Minibinder substitutions against scallop troponin C

The starting design is a three-helix minibinder: SRRRRIQRDLIFAYLYLEARDRIRYLKREGKEVSKEDREFLEMLIRILKQFGYTFPIAQKLYKKLKKLYDDLIN

Its target is troponin C from Mizuhopecten yessoensis: TEEFRASEKQILDAKQAFCNVDKKKEGTVSCKDLGAIFKSLGLLVKDDKIKDWSDEMDEEATGRLNCDAWIQLFERKLKEDLDERELKEAFRVLDKEKKGVIKVDVLRWILSSLGDELTEEEIENMIAETDTDGSGTVDYEEFKCLMMSSDA

The predicted pose of the binder on its target:
Amino acid sequence: TEEFRASEKQILDAKQAFCNVDKKKEGTVSCKDLGAIFKSLGLLVKDDKIKDWSDEMDEEATGRLNCDAWIQLFERKLKEDLDERELKEAFRVLDKEKKGVIKVDVLRWILSSLGDELTEEEIENMIAETDTDGSGTVDYEEFKCLMMSSDA
Amino acid sequence: SRRRRIQRDLIFAYLYLEARDRIRYLKREGKEVSKEDREFLEMLIRILKQFGYTFPIAQKLYKKLKKLYDDLIN
């Protein structure tokens, strides 16, 4: 499996951004500064995600992160941005009419094309849910949510 | 929810079909596969692998697509 890794230059830039905030050279930065550190590198991370990431990395609730923890978050953000770029490209492939939506209401055609790939049970389960409400489209935010779902 | 799971599986199936149909077209043409076509197909394969690996239908489709792609580029 391919594994994402930041380049050496990206790592050096991230370490410099950390050092610029760690003016007292304590080897740590305040979790409250994470957003600004990301922003100094041209990366935008929403406040709720900063909080979630801070809580995850700061297990002892010190309010501070060392450089190793910062680099892990930095690489995670880079991977998330790469993943989103690829998801946008995939969405563009399926947005056939360029209206910002994927038409999934053509299910009968899709399912008839998969007769050799999926079992009849798999196909029947997919069909059973397609007679429902009026939305036959999926916009980008729904697409991203569906693709990044961790659970069925 | 079951509805979201089904929509997700349909989207993965749709991505699979786009790649499979492109592979079938390229095999019929019999010409050297362009860099652009390789990048397109590899992108779709990566998406199925990375985002679909925990979902049975997407994983099955990934394995089938990977075999088709490997055969194309031999």

Binder helix 1 lies along a largely hydrophobic target surface that includes Leu107, Leu114, Met126, Leu146 and Met147. Helix 2 meets the target's acidic stretch from Asp83 to Glu89, and helix 3 sits by its Glu117, Leu118 and Glu122. All structures and binding outcomes here are computed predictions, not measurements. Substitutions are always in the 74-residue binder, so higher residue numbers belong to the target.

1. Q7F+M43K+Q59R. Gln7 in helix 1 touches Leu146, Met43 in helix 2 touches Glu89 and Ala90, and Gln59 in helix 3 has no steady partner. The substitutions render the binder far more potent in prediction, and all carry forward. The pose shifts: Phe7 nestles among Leu107, Thr130, Phe143, Leu146 and Met147, Lys43 makes only glancing contact, and Arg59 reaches target Glu2. Burying the ring plausibly helps, though its contribution is not isolated.

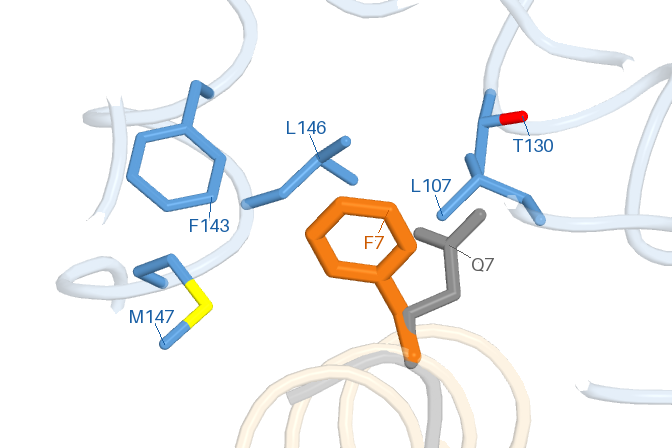
Q7F (old side chain gray, overlaid on the new pose; new one orange) among target Leu107, Phe143, Leu146 and Met147 (blue). Only one of the repeated predictions is pictured each time, with dashes for its possible hydrogen bonds; the description keeps to bonds found in a majority of the models.

2. Let's talk about L15P+L17V+Q50E. Leu15 touches Val93, Leu17 grazes Leu114, and Gln50 in helix 2 hydrogen-bonds to Asp83. The set greatly hurts predicted binding and is dropped. No reliable pose emerges. Proline may disrupt helix 1, and Glu50 may repel the acidic stretch.

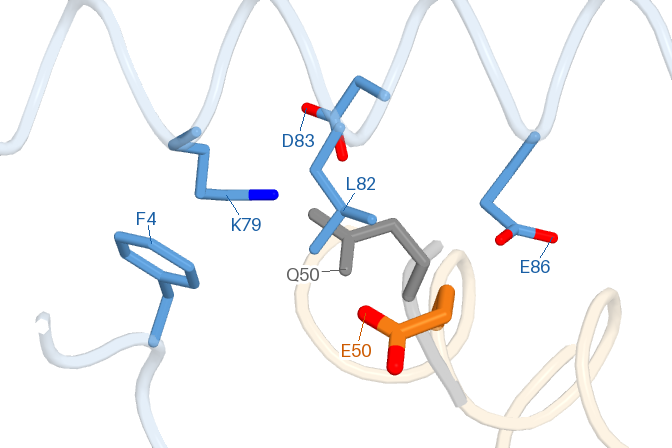
Q50E beside target Leu82, Asp83 and Glu86.

3. I47R replaces a helix 2 isoleucine resting against Glu86, Glu89 and Ala90. The binder is now predicted to bind far less readily, so Ile47 stays. Arg47 forms a salt bridge with Glu89 but leaves Glu86 and Ala90, suggesting that compact nonpolar packing matters more here than charge pairing.

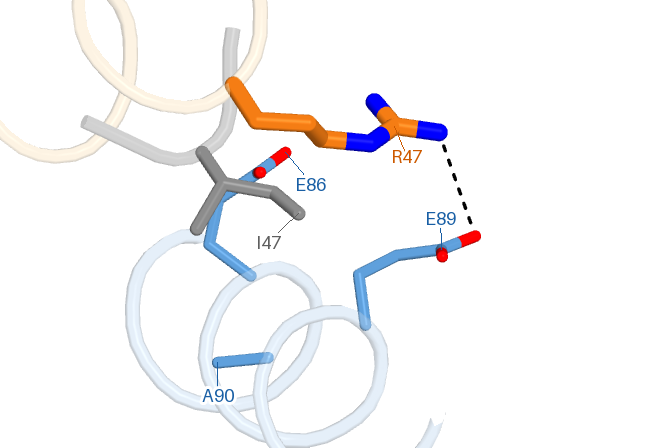
I47R beside target Glu86, Glu89 and Ala90.

4. F7M+L44V+Y53R. Phe7 occupies its hydrophobic pocket, while in helix 2 Leu44 touches Val93 and Tyr53 covers target Glu2, Glu3 and Phe4. The set renders the modelled binder far less potent and is discarded. Val44 keeps Val93, but Met7 misses Phe143 and Met147, and Arg53 only brushes target Glu2. Either loss could contribute.

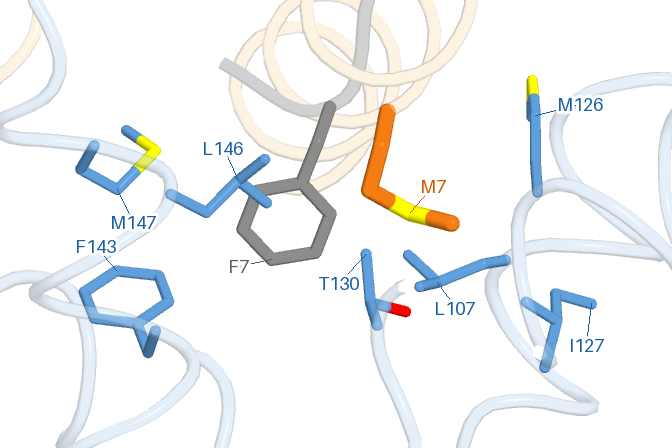
F7M among target Leu107, Ile127, Phe143 and Met147.

5. Consider F12M+F51E+R59N. Phe12 touches Met147, Phe51 touches Glu86 and Leu87, and Arg59 meets target Glu2. Predicted binding suffers greatly, and none is kept. The binder cannot be placed with confidence; putting a carboxylate beside Glu86 is one possible cause.

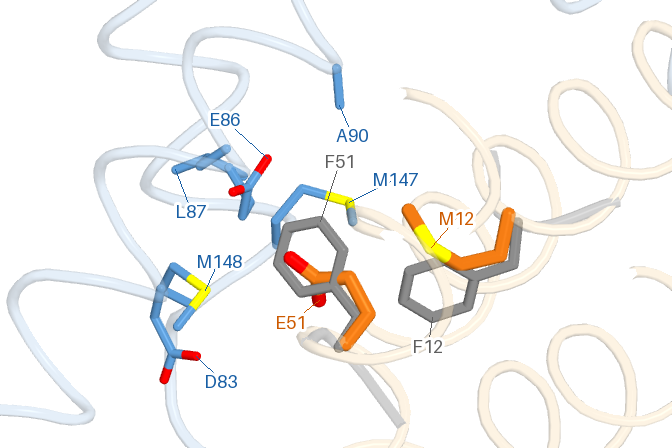
F51E and F12M, overlaid on the earlier pose, near target Glu86, Leu87 and Met147.

6. E18M replaces a helix 1 glutamate that forms a salt bridge with Lys96. The binder is expected to bind about as before, and Glu18 stays. Met18 rests on Val93, so nonpolar contact may offset the lost charge pair.

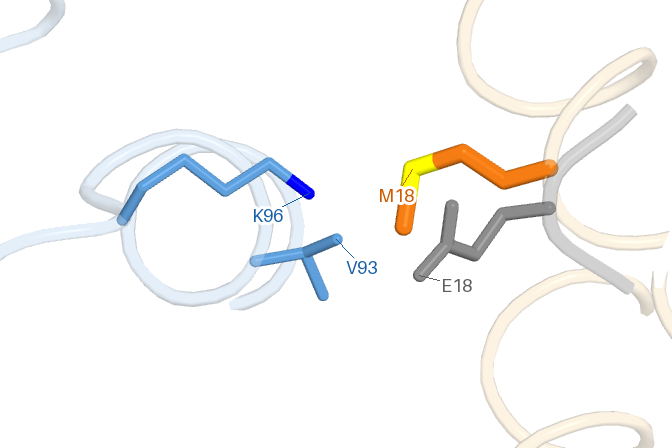
E18M near target Val93 and Lys96.

7. F7Y+R8H+I47D. Phe7 sits in its pocket, Arg8 hydrogen-bonds to the backbone of Leu146, Met147 and Ser149, and Ile47 touches Glu86, Glu89 and Ala90. Predicted potency falls sharply, and the set is dropped. With no dependable pose the cause is uncertain, but a buried hydroxyl, histidine's shorter reach and an aspartate between glutamates could each be costly.

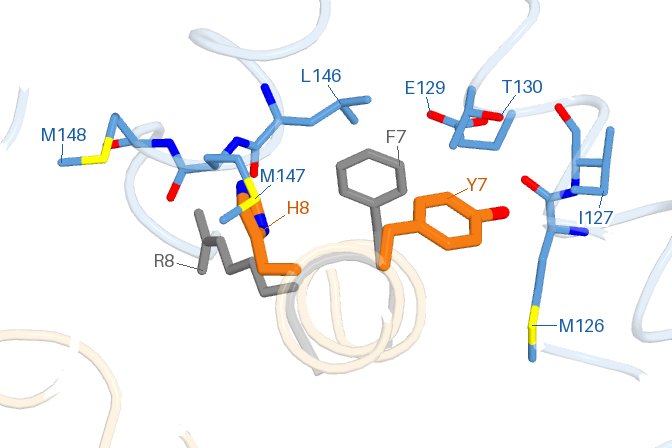
F7Y and R8H, overlaid on the earlier pose, near target Thr130, Leu146 and Met147.

8. Let's talk about F7L. Phe7 contacts Leu107, Thr130, Phe143, Leu146 and Met147. The substitution badly hurts computed binding, so Phe7 stays. Leu7 loses Phe143 and Met147, and neighboring Arg8 loses backbone hydrogen bonds. In this pose, the smaller side chain seems unable to span the pocket.

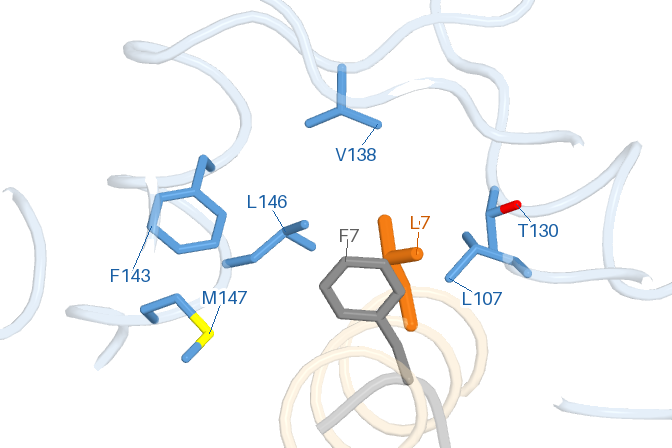
F7L among target Leu107, Phe143, Leu146 and Met147.

9. A13E replaces a helix 1 alanine that just reaches Leu114. The binder is now predicted to bind more readily, and this becomes the best design so far. Glu13 lies against Leu114, probably through its methylene groups. Phe7 trades Phe143 and Met147 for Leu111 and Met126, and Leu10 gains Gly115, so the benefit may partly reflect a resettling of helix 1.

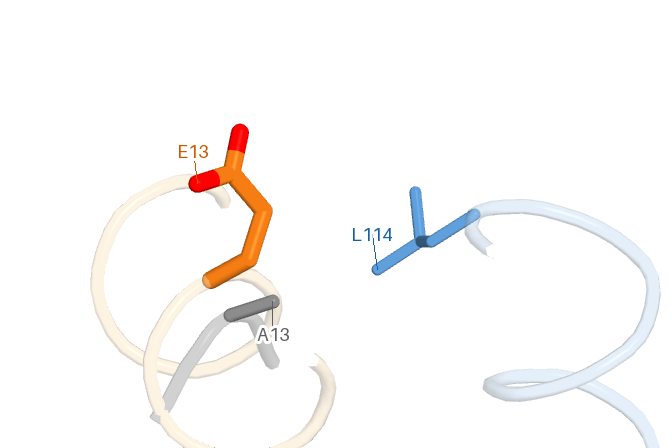
A13E beside target Leu114.

10. R3P+F12K+Q50F. Binder Arg3 pairs with Glu129 and touches Met126, Phe12 touches Met147, and Gln50 hydrogen-bonds to Asp83. The set renders the binder far less potent in prediction and is discarded. All three new residues still touch the target, but the salt bridge and hydrogen bond disappear, which may outweigh Phe50's added contact with Leu87 and Met148.

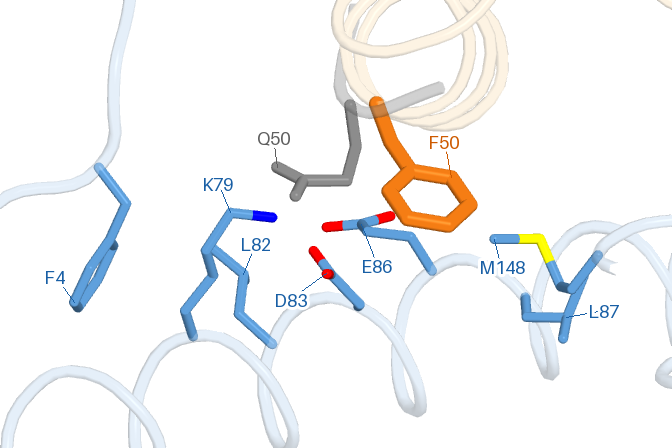
Q50F near target Asp83, Glu86, Leu87 and Met148.

11. Consider L17Y, where helix 1 leans on Leu114. It leaves predicted binding about the same, and Leu17 stays. Tyr17 touches that same residue, so the larger ring apparently adds little.

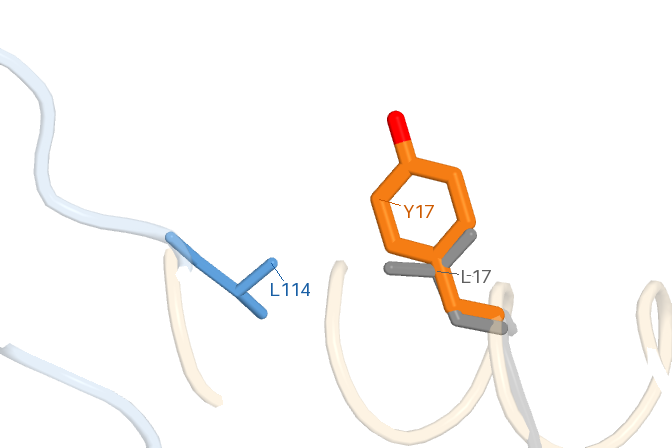
L17Y beside target Leu114.

12. R59Y replaces an arginine now in a salt bridge with target Glu2. The modelled binder binds much as before, and Arg59 stays. Tyr59 lies against target Thr1 and Glu2, perhaps making up for the missing charge.

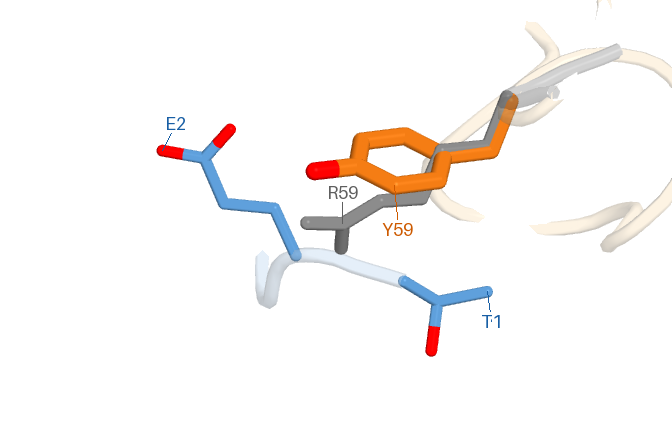
R59Y beside target Thr1 and Glu2.

13. F51M. Phe51 in helix 2 contacts Glu86, Leu87 and Met148. The substitution renders the binder neither more nor less potent in prediction and is not kept. Met51 touches Asp83 instead, and Ile11 gains Phe143. The contacts do not clearly explain the tolerance.

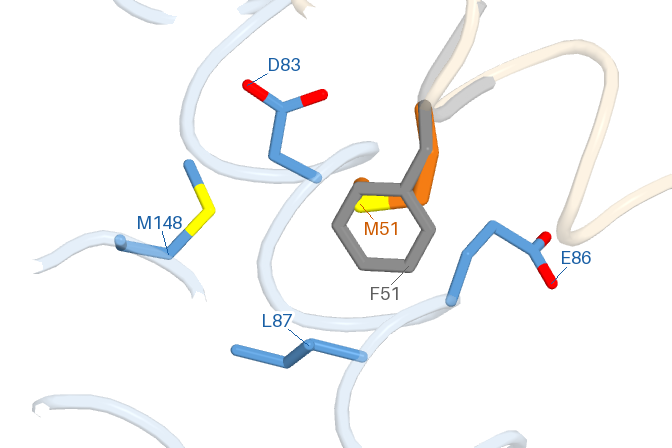
F51M near target Asp83, Glu86, Leu87 and Met148.

14. Let's talk about R4A+Q50Y+Y53L. Binder Arg4 touches Leu146, Gln50 hydrogen-bonds to Asp83, and Tyr53 covers target Glu2, Glu3 and Phe4. The set hurts predicted binding and is dropped. Tyr50 still bonds to Asp83, whereas binder Ala4 scarcely reaches the target and Leu53 retains only target Glu2. The two smaller side chains are the likelier causes.

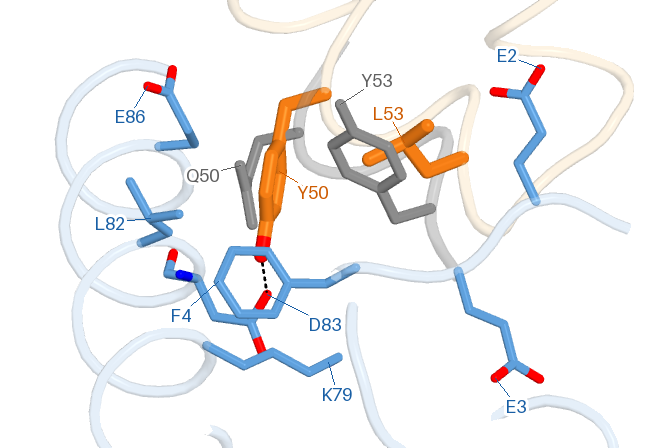
Q50Y and Y53L near target Glu2, Glu3, Phe4 and Asp83.

15. F7Q+E13K+R59Q. Phe7 touches Leu107, Leu111, Met126 and Leu146, Glu13 touches Leu114, and Arg59 pairs with target Glu2. The binder is expected to bind about as before, and none carries forward. Gln7 hydrogen-bonds to Thr130 and the Met126 backbone, Lys13 keeps Leu114, and Gln59 bonds to the backbone of target Glu2. New hydrogen bonds may compensate for the ring, though opposing effects could be hidden.

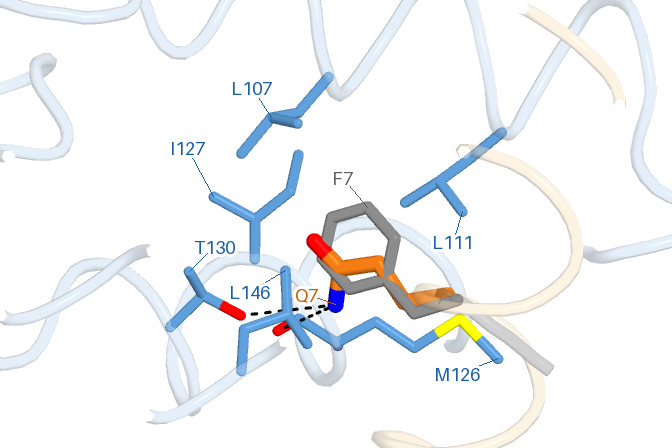
F7Q among target Leu111, Met126, Thr130 and Leu146.

16. R4Q+F7I+L10S. Binder Arg4 touches Leu146, Phe7 has the same partners as above, and Leu10 meets Leu111, Leu114 and Gly115. Predicted potency is essentially unchanged, and the set is not kept. Ile7 retains all but Leu107, Ser10 only skims the surface, and binder Gln4 hydrogen-bonds to the backbone of Cys145 and Leu146, possibly balancing the reduced packing.

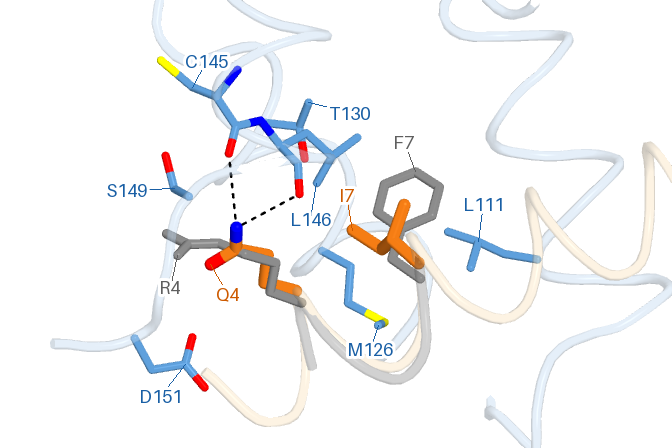
R4Q and F7I near target Leu111, Met126, Cys145 and Leu146.

17. Consider I47R+Q50R+R59T. Ile47 touches Glu89 and Ala90, Gln50 hydrogen-bonds to Asp83, and Arg59 pairs with target Glu2. The set greatly hurts predicted binding and is dropped. Both new arginines form salt bridges, but Arg47 leaves Ala90, Arg50 loses Asp83 and approaches the like-charged Arg85, and Thr59 has no steady partner. Given design 3, I47R probably contributes.

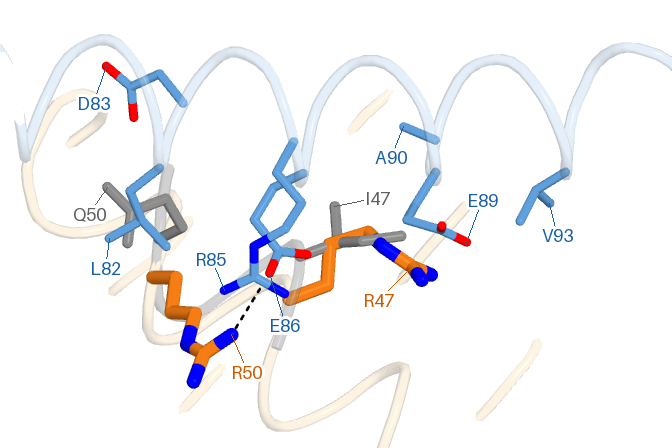
Q50R and I47R near target Arg85, Glu86, Glu89 and Ala90.

The overall best is design 9, which carries Q7F+A13E+M43K+Q59R and is predicted to bind far better than the start, through a confidently modelled interface: SRRRRIFRDLIFEYLYLEARDRIRYLKREGKEVSKEDREFLEKLIRILKQFGYTFPIARKLYKKLKKLYDDLIN

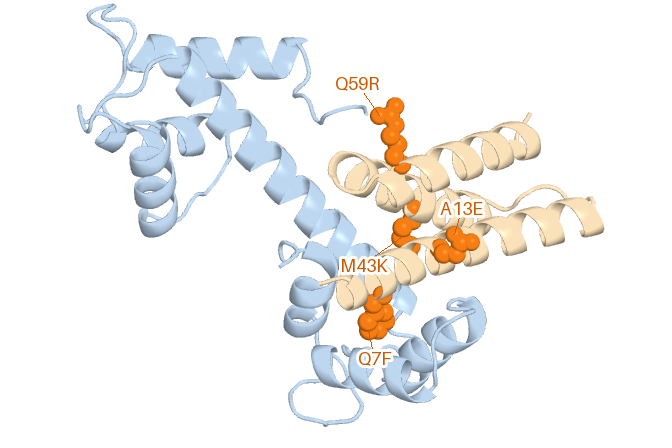
The final complex, with the target pale blue, the binder pale orange and the substituted side chains as orange spheres.

The predictions favor a largely nonpolar face on binder helix 1, with Phe7, Leu10, Ile11, Phe12, Tyr14 and Leu15 against the target's hydrophobic surface. Position 7 depends on context: phenylalanine far outperforms leucine before A13E, while afterward glutamine and isoleucine are tolerated alongside other substitutions. Position 13 seems to need enough length to reach Leu114 more than a particular charge.

On binder helix 2, they favor nonpolar Ile47 against Ala90, a neutral hydrogen-bond donor at 50 for Asp83, and an aromatic at 53 against the target's N-terminus, although only position 47 is tested alone. Binder positions 17, 18, 51 and 59 each tolerate a single substitution without predicted gain. The clearest thing to avoid is arginine at 47, even though it forms salt bridges with the acidic surface. Prolines in helix 1 and carboxylates at 47, 50 or 51 also look unfavorable, but that evidence comes only from combined substitutions.